# Fitting a minibinder to a DUF3850 domain

How can one small protein satisfy both an oily helix and a polar strand? This site sets them side by side. The helix offers leucine and isoleucine side chains to shield from water, while the strand offers hydrogen-bonding groups among charged residues.

The target is a DUF3850 domain-containing protein from Rosenbergiella, possibly just one domain of it. Every structure and outcome here comes from computation, not measurement.

Target: MAVIHELKINPEYFVEVKDGRKKAELRKADREFLRGDYLLLREWNGYRFDRQLPVKVTHILPVRDFIPGGDDWVIMSFRMVTLDDISEIISAKVNDAGESL

Starting 80-residue binder: DNSNEIVEPKVKILKMEKDEEDPDDKKATVLLRERRDGKWGPWVKITLYKEGKNLWLEFNEPDADLSPLALLAASYIVFQ

Predicted starting complex, target first:
């Protein structure tokens, strides 16, 4: 099932995502990121978290395919999360609990 | 996922506002808590925003410990 990853993001990039101008993130893949996963972007202002914004990963580009030394890096393309997306997340969690009997 | 899992958030809406110019834009101030390991956590005040179909949120309490799933579920409960 899809995973929700919490990621820190600087305020200037947070604003660009919130305003729809930034649709991708470059990250070291210190965990498995998969298409269809969600990122909860947590705005970090240097001393505390402030705003948060969910996005859905729509594509993953392994950097190693293009740049020497990019072995652990990925570019994740994403879009804003909608209520329909959340409905699917909730439904999947309910079904998993019921079928795990 | 790791623990009991499962998100059982409770939401209490303190205030709901909608934009007169854009009725799809909404702002809700809520209290949210979630149940972990059979115990309810404290109520945490958050502000949920819907701008068109896009969702985002703002904590009013900086060190709140709420799971991502509880935050998303709260947005769904409030804005559906």

At the outset, the binder's fourth strand pairs with the target backbone at Q52, and its helix lies against the target's L83, I86 and I90. Each round mutates the incumbent, the best design so far. Residues belong to the binder unless assigned to the target.

## Round 1: L69M

Would L69M hurt the binder's grip? Prediction: no, it would improve it.

In the binder helix, leucine touches target I4 and K93. Methionine keeps the lysine contact and trades the other for target I89 and I90, probably because its flexible chain reaches further along the oily surface. L69M is carried forward.

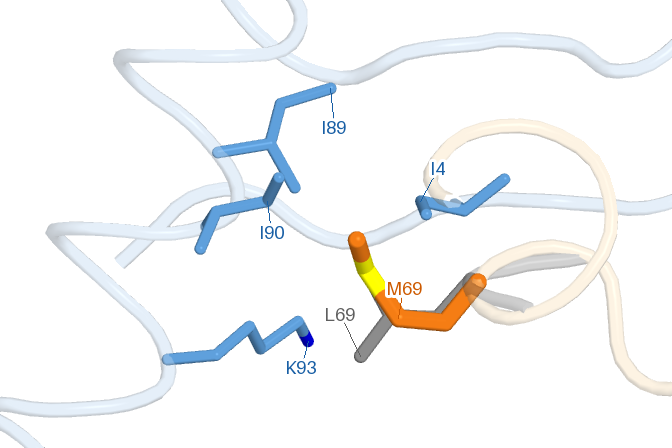
L69M beside target I4, I89, I90 and K93, with the old side chain gray, the new one orange and target residues blue. The close-ups each come from a single predicted structure, whose polar contacts are dashed; a bond that most other predictions lack is treated as absent in the text.

## Round 2: L55Y+E58G

What would you anticipate from L55Y+E58G? Prediction: a steep decline.

No reliable complex emerges. On the fourth strand, L55 normally rests against target T82, L83 and I86, and E58 against target R51. Tyrosine may be too bulky, or glycine may loosen the strand, despite removing a negative charge near target D50.

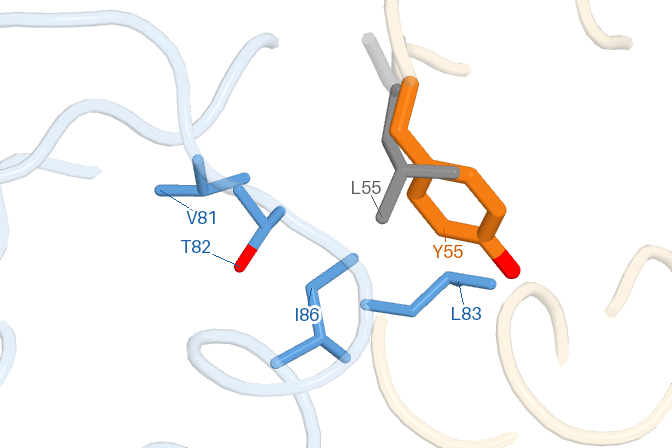
L55Y with target V81, T82, L83 and I86.

## Round 3: Y76N

Is Y76N an improvement on the incumbent? Prediction: no, a long step backward.

This helix tyrosine spans target L83, I86, S87 and I90. Asparagine reaches only the two isoleucines, so a small amide seems a poor cover for this largely nonpolar patch.

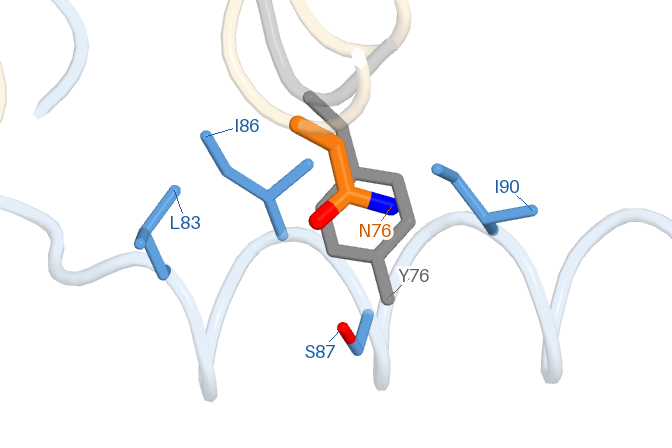
Y76N with target L83, I86, S87 and I90.

## Round 4: E51Y+L57Q

Does E51Y+L57Q help or hurt binding? Prediction: it hurts badly.

Tyrosine on the third strand forfeits the salt bridge to target K18. Q57 keeps the backbone hydrogen bond to target Q52 but loses leucine's packing there. The binder shifts, and Y76 leaves target L83. Either mutation could be responsible.

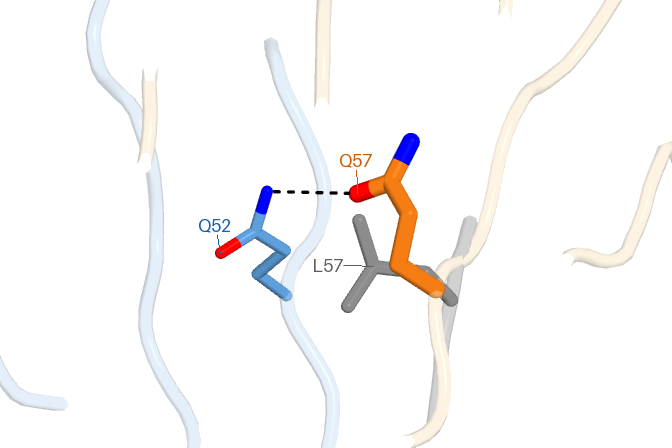
L57Q with target Q52.

## Round 5: L55F+P68R

After L55F+P68R, how well does the binder bind? Prediction: probably far less well.

The binder finds no dependable placement. Another ring at 55 may crowd the target helix, while arginine puts a long, charged chain where the helix proline sits snugly against target I4, E6 and L40.

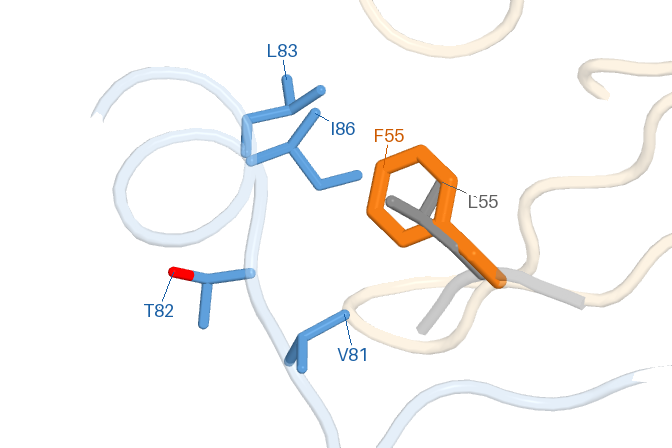
L55F with target V81, T82, L83 and I86.

## Round 6: L55K+F79Y

Would L55K+F79Y weaken the grip? Prediction: yes, severely.

Y79 retains phenylalanine's contact with target L83, but K55 abandons leucine's contacts and only grazes target V81. The binder moves, losing the E51 salt bridge and some packing by W56 and Y76. A charge at oily position 55 is the likelier cause, though it is not tested alone.

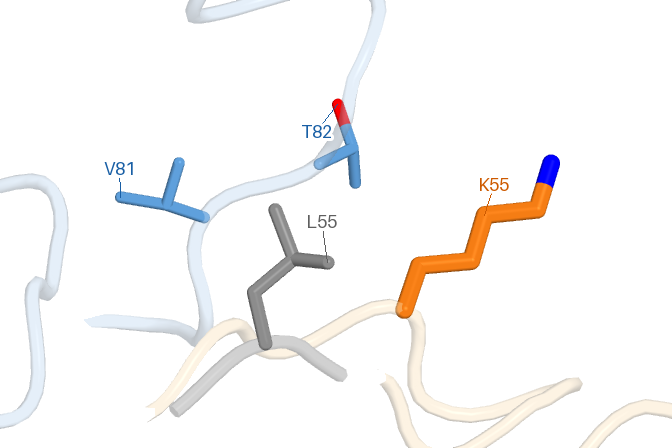
L55K near target V81 and T82, with the old binder overlaid on the new pose.

## Round 7: L57A+N60F

What should we expect of L57A+N60F? Prediction: essentially no change.

Alanine gives up packing on target Q52 but preserves the backbone bond, and L71 gains contacts with target L40 and Q52. In the loop, F60 merely brushes target R48. Leucine at 57 looks dispensable, but the incumbent stays.

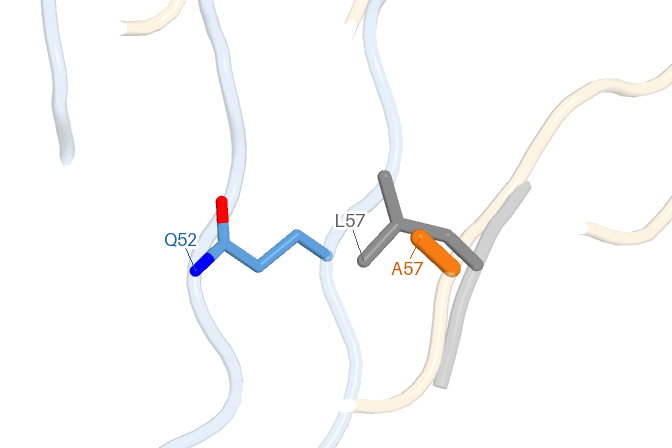
L57A with target Q52.

## Round 8: L72I

Does L72I improve on the incumbent? Prediction: no, it falls far behind.

This helix position keeps target I86 but exchanges target P54 for I4, and Y76 loses target L83. The two side chains are isomers, so shape probably matters here: isoleucine branches closer to the backbone.

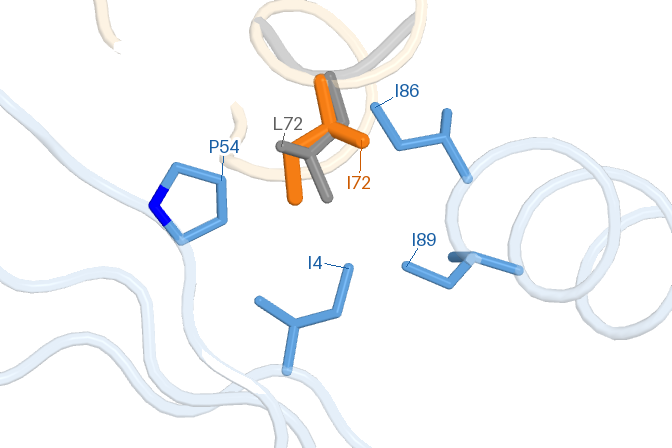
L72I with target I4, P54, I86 and I89.

## Round 9: F59Y+Y76V

Say whether F59Y+Y76V helps or hurts. Prediction: it hurts.

Y59 hydrogen-bonds to target Q52, where phenylalanine packs, and Q80 gains a bond to target S87. Yet V76 holds only target I86. As with asparagine, shrinking position 76 plausibly leaves too much uncovered.

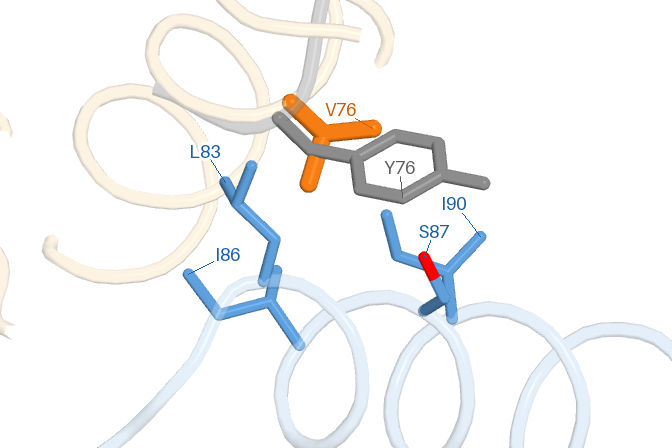
Y76V with target L83, I86, S87 and I90.

## Round 10: L55I+Y76W

How well does the binder hold after L55I+Y76W? Prediction: probably better than before.

I55 releases target T82 but keeps L83 and I86. W76 meets the same target residues as tyrosine, perhaps covering them more fully with its larger ring system. The credit cannot be divided, and both mutations join the incumbent.

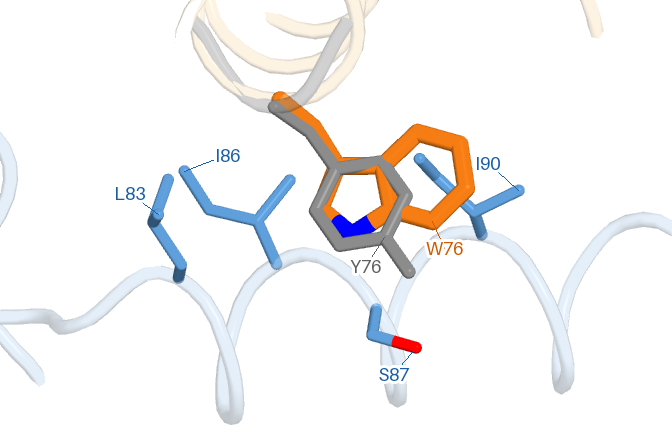
Y76W with target L83, I86, S87 and I90.

## Round 11: N54R

Would N54R hurt the grip? Prediction: yes, it would weaken it.

At the start of the fourth strand, arginine keeps asparagine's contact with target M80 and adds a hydrogen bond to the backbone of target K18. The contacts do not explain the decline.

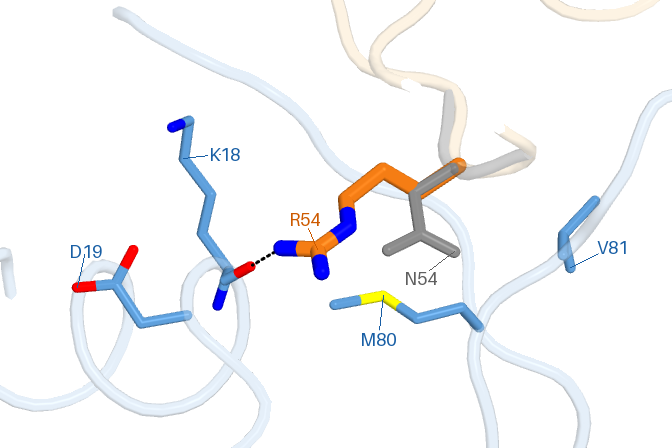
N54R with target K18, D19, M80 and V81.

## Round 12: E61Y+P62Y

What would you anticipate from E61Y+P62Y? Prediction: a decline.

Position 61 loses its faint touch on target R48, while Y62 settles against that arginine, which proline no longer steadily reaches. I55 also gains a backbone bond to target V81. Perhaps losing proline's rigidity in this loop outweighs those gains.

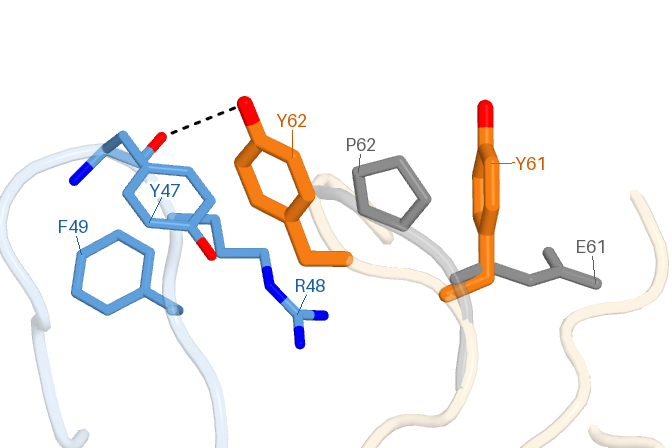
E61Y+P62Y near target Y47, R48 and F49.

## Round 13: E51R+L72K

Is E51R+L72K an advance on the incumbent? Prediction: no, a major setback.

No credible binding arrangement remains. Arginine turns the attraction to target K18 into likely repulsion, and lysine brings charge to leucine's nonpolar seat between target P54 and I86. Either might be enough.

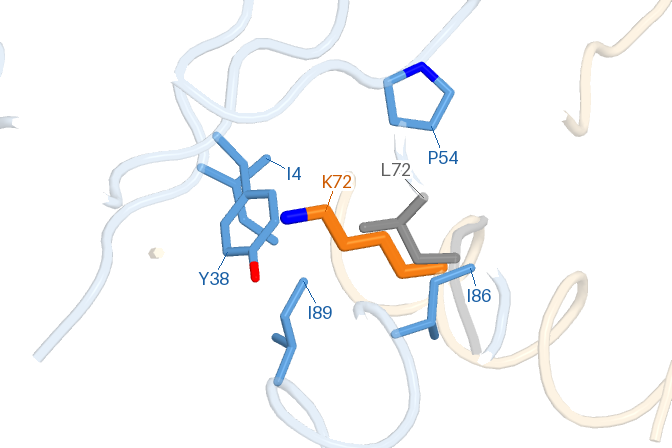
L72K overlaid on the earlier design's pose, with target I4, Y38, P54, I86 and I89.

## Round 14: F59M+F79D

Does F59M+F79D help or hurt? Prediction: it hurts greatly.

Again the complex is too uncertain to read. Methionine replaces the ring against target Q52, at a position whose backbone bonds to target D50. Aspartate replaces the helix ring covering target L83, where a charge would presumably be costly.

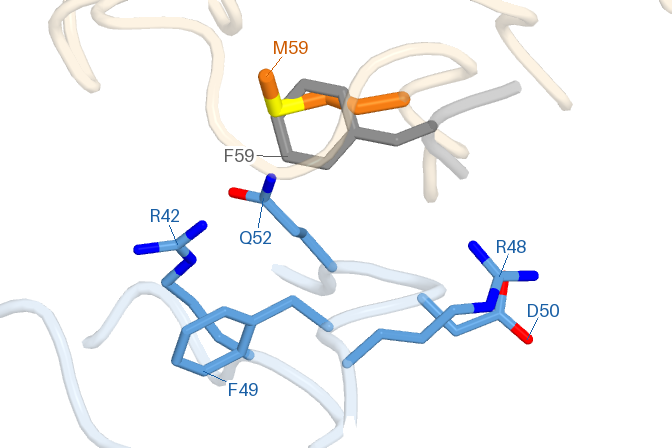
F59M with target R42, R48, F49, D50 and Q52.

## Round 15: M69F+S75D

After M69F+S75D, how good is binding? Prediction: probably much poorer.

F69 keeps methionine's partners, and D75, like serine, skims target L83 and I86. Elsewhere some packing is gained, but F79 loses target L83 and I6 loses target A97. A carboxylate beside the oily helix is suspect, though the rigid ring could also contribute.

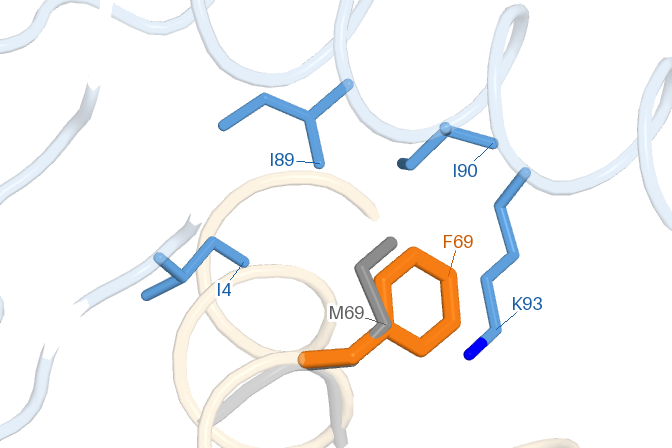
M69F with target I4, I89, I90 and K93.

## Round 16: N4D

Would N4D hurt the grip? Prediction: no, binding should hold steady.

Neither side chain makes a lasting target contact from this N-terminal loop, which may be why the charge matters little. I6 slips off target A97, and the incumbent stays.

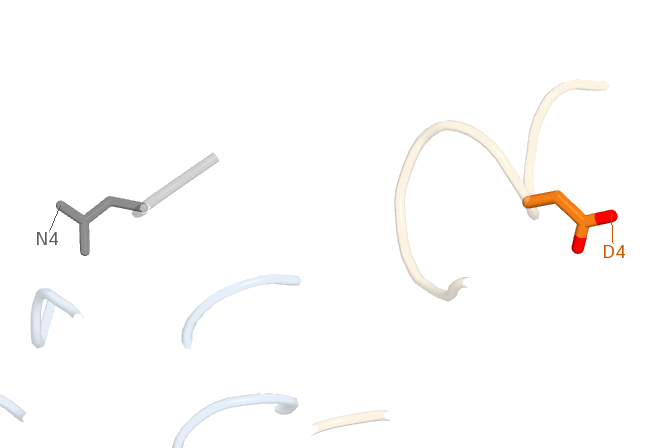
N4D, with the old binder overlaid on the new pose and no target residue close enough to draw.

## Round 17: S3P+L57S

What outcome would you expect from S3P+L57S? Prediction: an improvement.

Position 3, previously unengaged, packs against target E6, and N4 now meets target I4 and K93. S57 keeps the backbone pairing and replaces packing with further hydrogen bonds to target Q52. N54 bonds to the backbone of target K18, while the E51 salt bridge disappears. Both mutations are kept, their separate effects unknown.

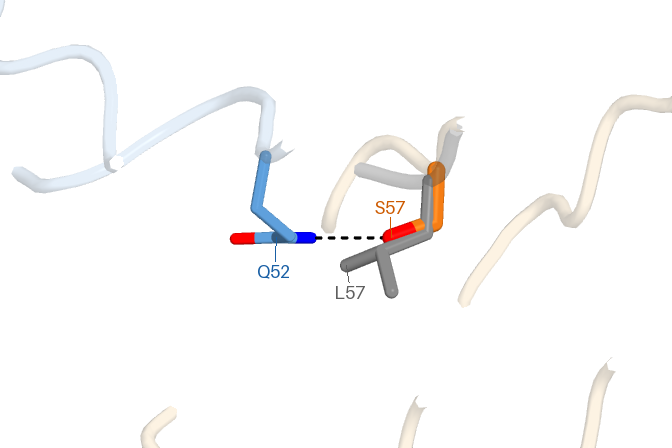
L57S with target Q52.

## Round 18: P68A+A73Q

Does P68A+A73Q improve on the incumbent? Prediction: yes, an improvement.

Alanine only lightly touches proline's target partners, while Q73 packs against target I90, which A73 hardly reaches. The L66 backbone bonds to target R42 and L72 gains target I89, although S57 loses one hydrogen bond and M69 a contact with target I4. The helix may be settling more favorably. Both mutations are kept.

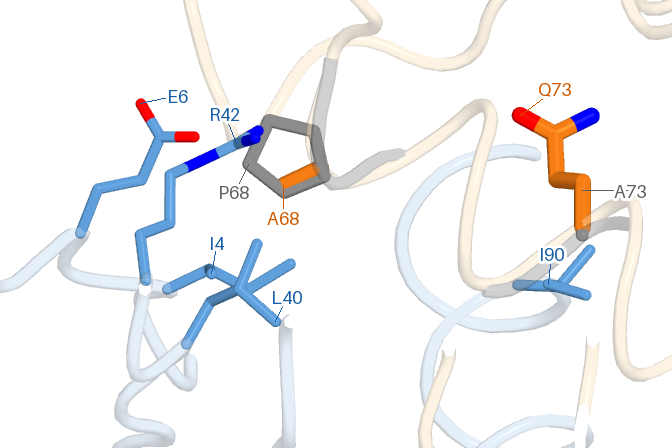
P68A+A73Q with target I4, E6, L40, R42 and I90.

## The resulting design

The best design overall carries S3P+L55I+L57S+P68A+L69M+A73Q+Y76W. It is predicted to bind far better than the starting design, with a confidently modelled interface.

Final sequence: DNPNEIVEPKVKILKMEKDEEDPDDKKATVLLRERRDGKWGPWVKITLYKEGKNIWSEFNEPDADLSAMALLQASWIVFQ

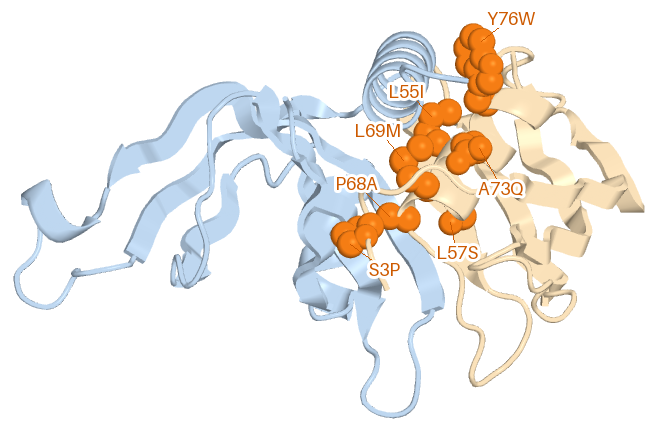
The final complex, with the target pale blue, the binder pale orange and the mutated side chains as orange spheres.

## What does this target want?

Against the target helix, the predictions favor well-fitted nonpolar side chains: isoleucine or leucine at 55, methionine at 69, leucine at 72, a large aromatic at 76 and phenylalanine at 79. Along the target strand, they favor backbone pairing through 57 and 59, with small serine at 57, flanked by W56 and F59. At the margins, the best design has proline at 3, alanine at 68 and glutamine at 73.

They disfavor small residues at 76, isoleucine at 72 and arginine at 54. Rings or lysine at 55, and charges at 72, 75 or 79, also look worth avoiding, though that evidence comes only from paired mutations.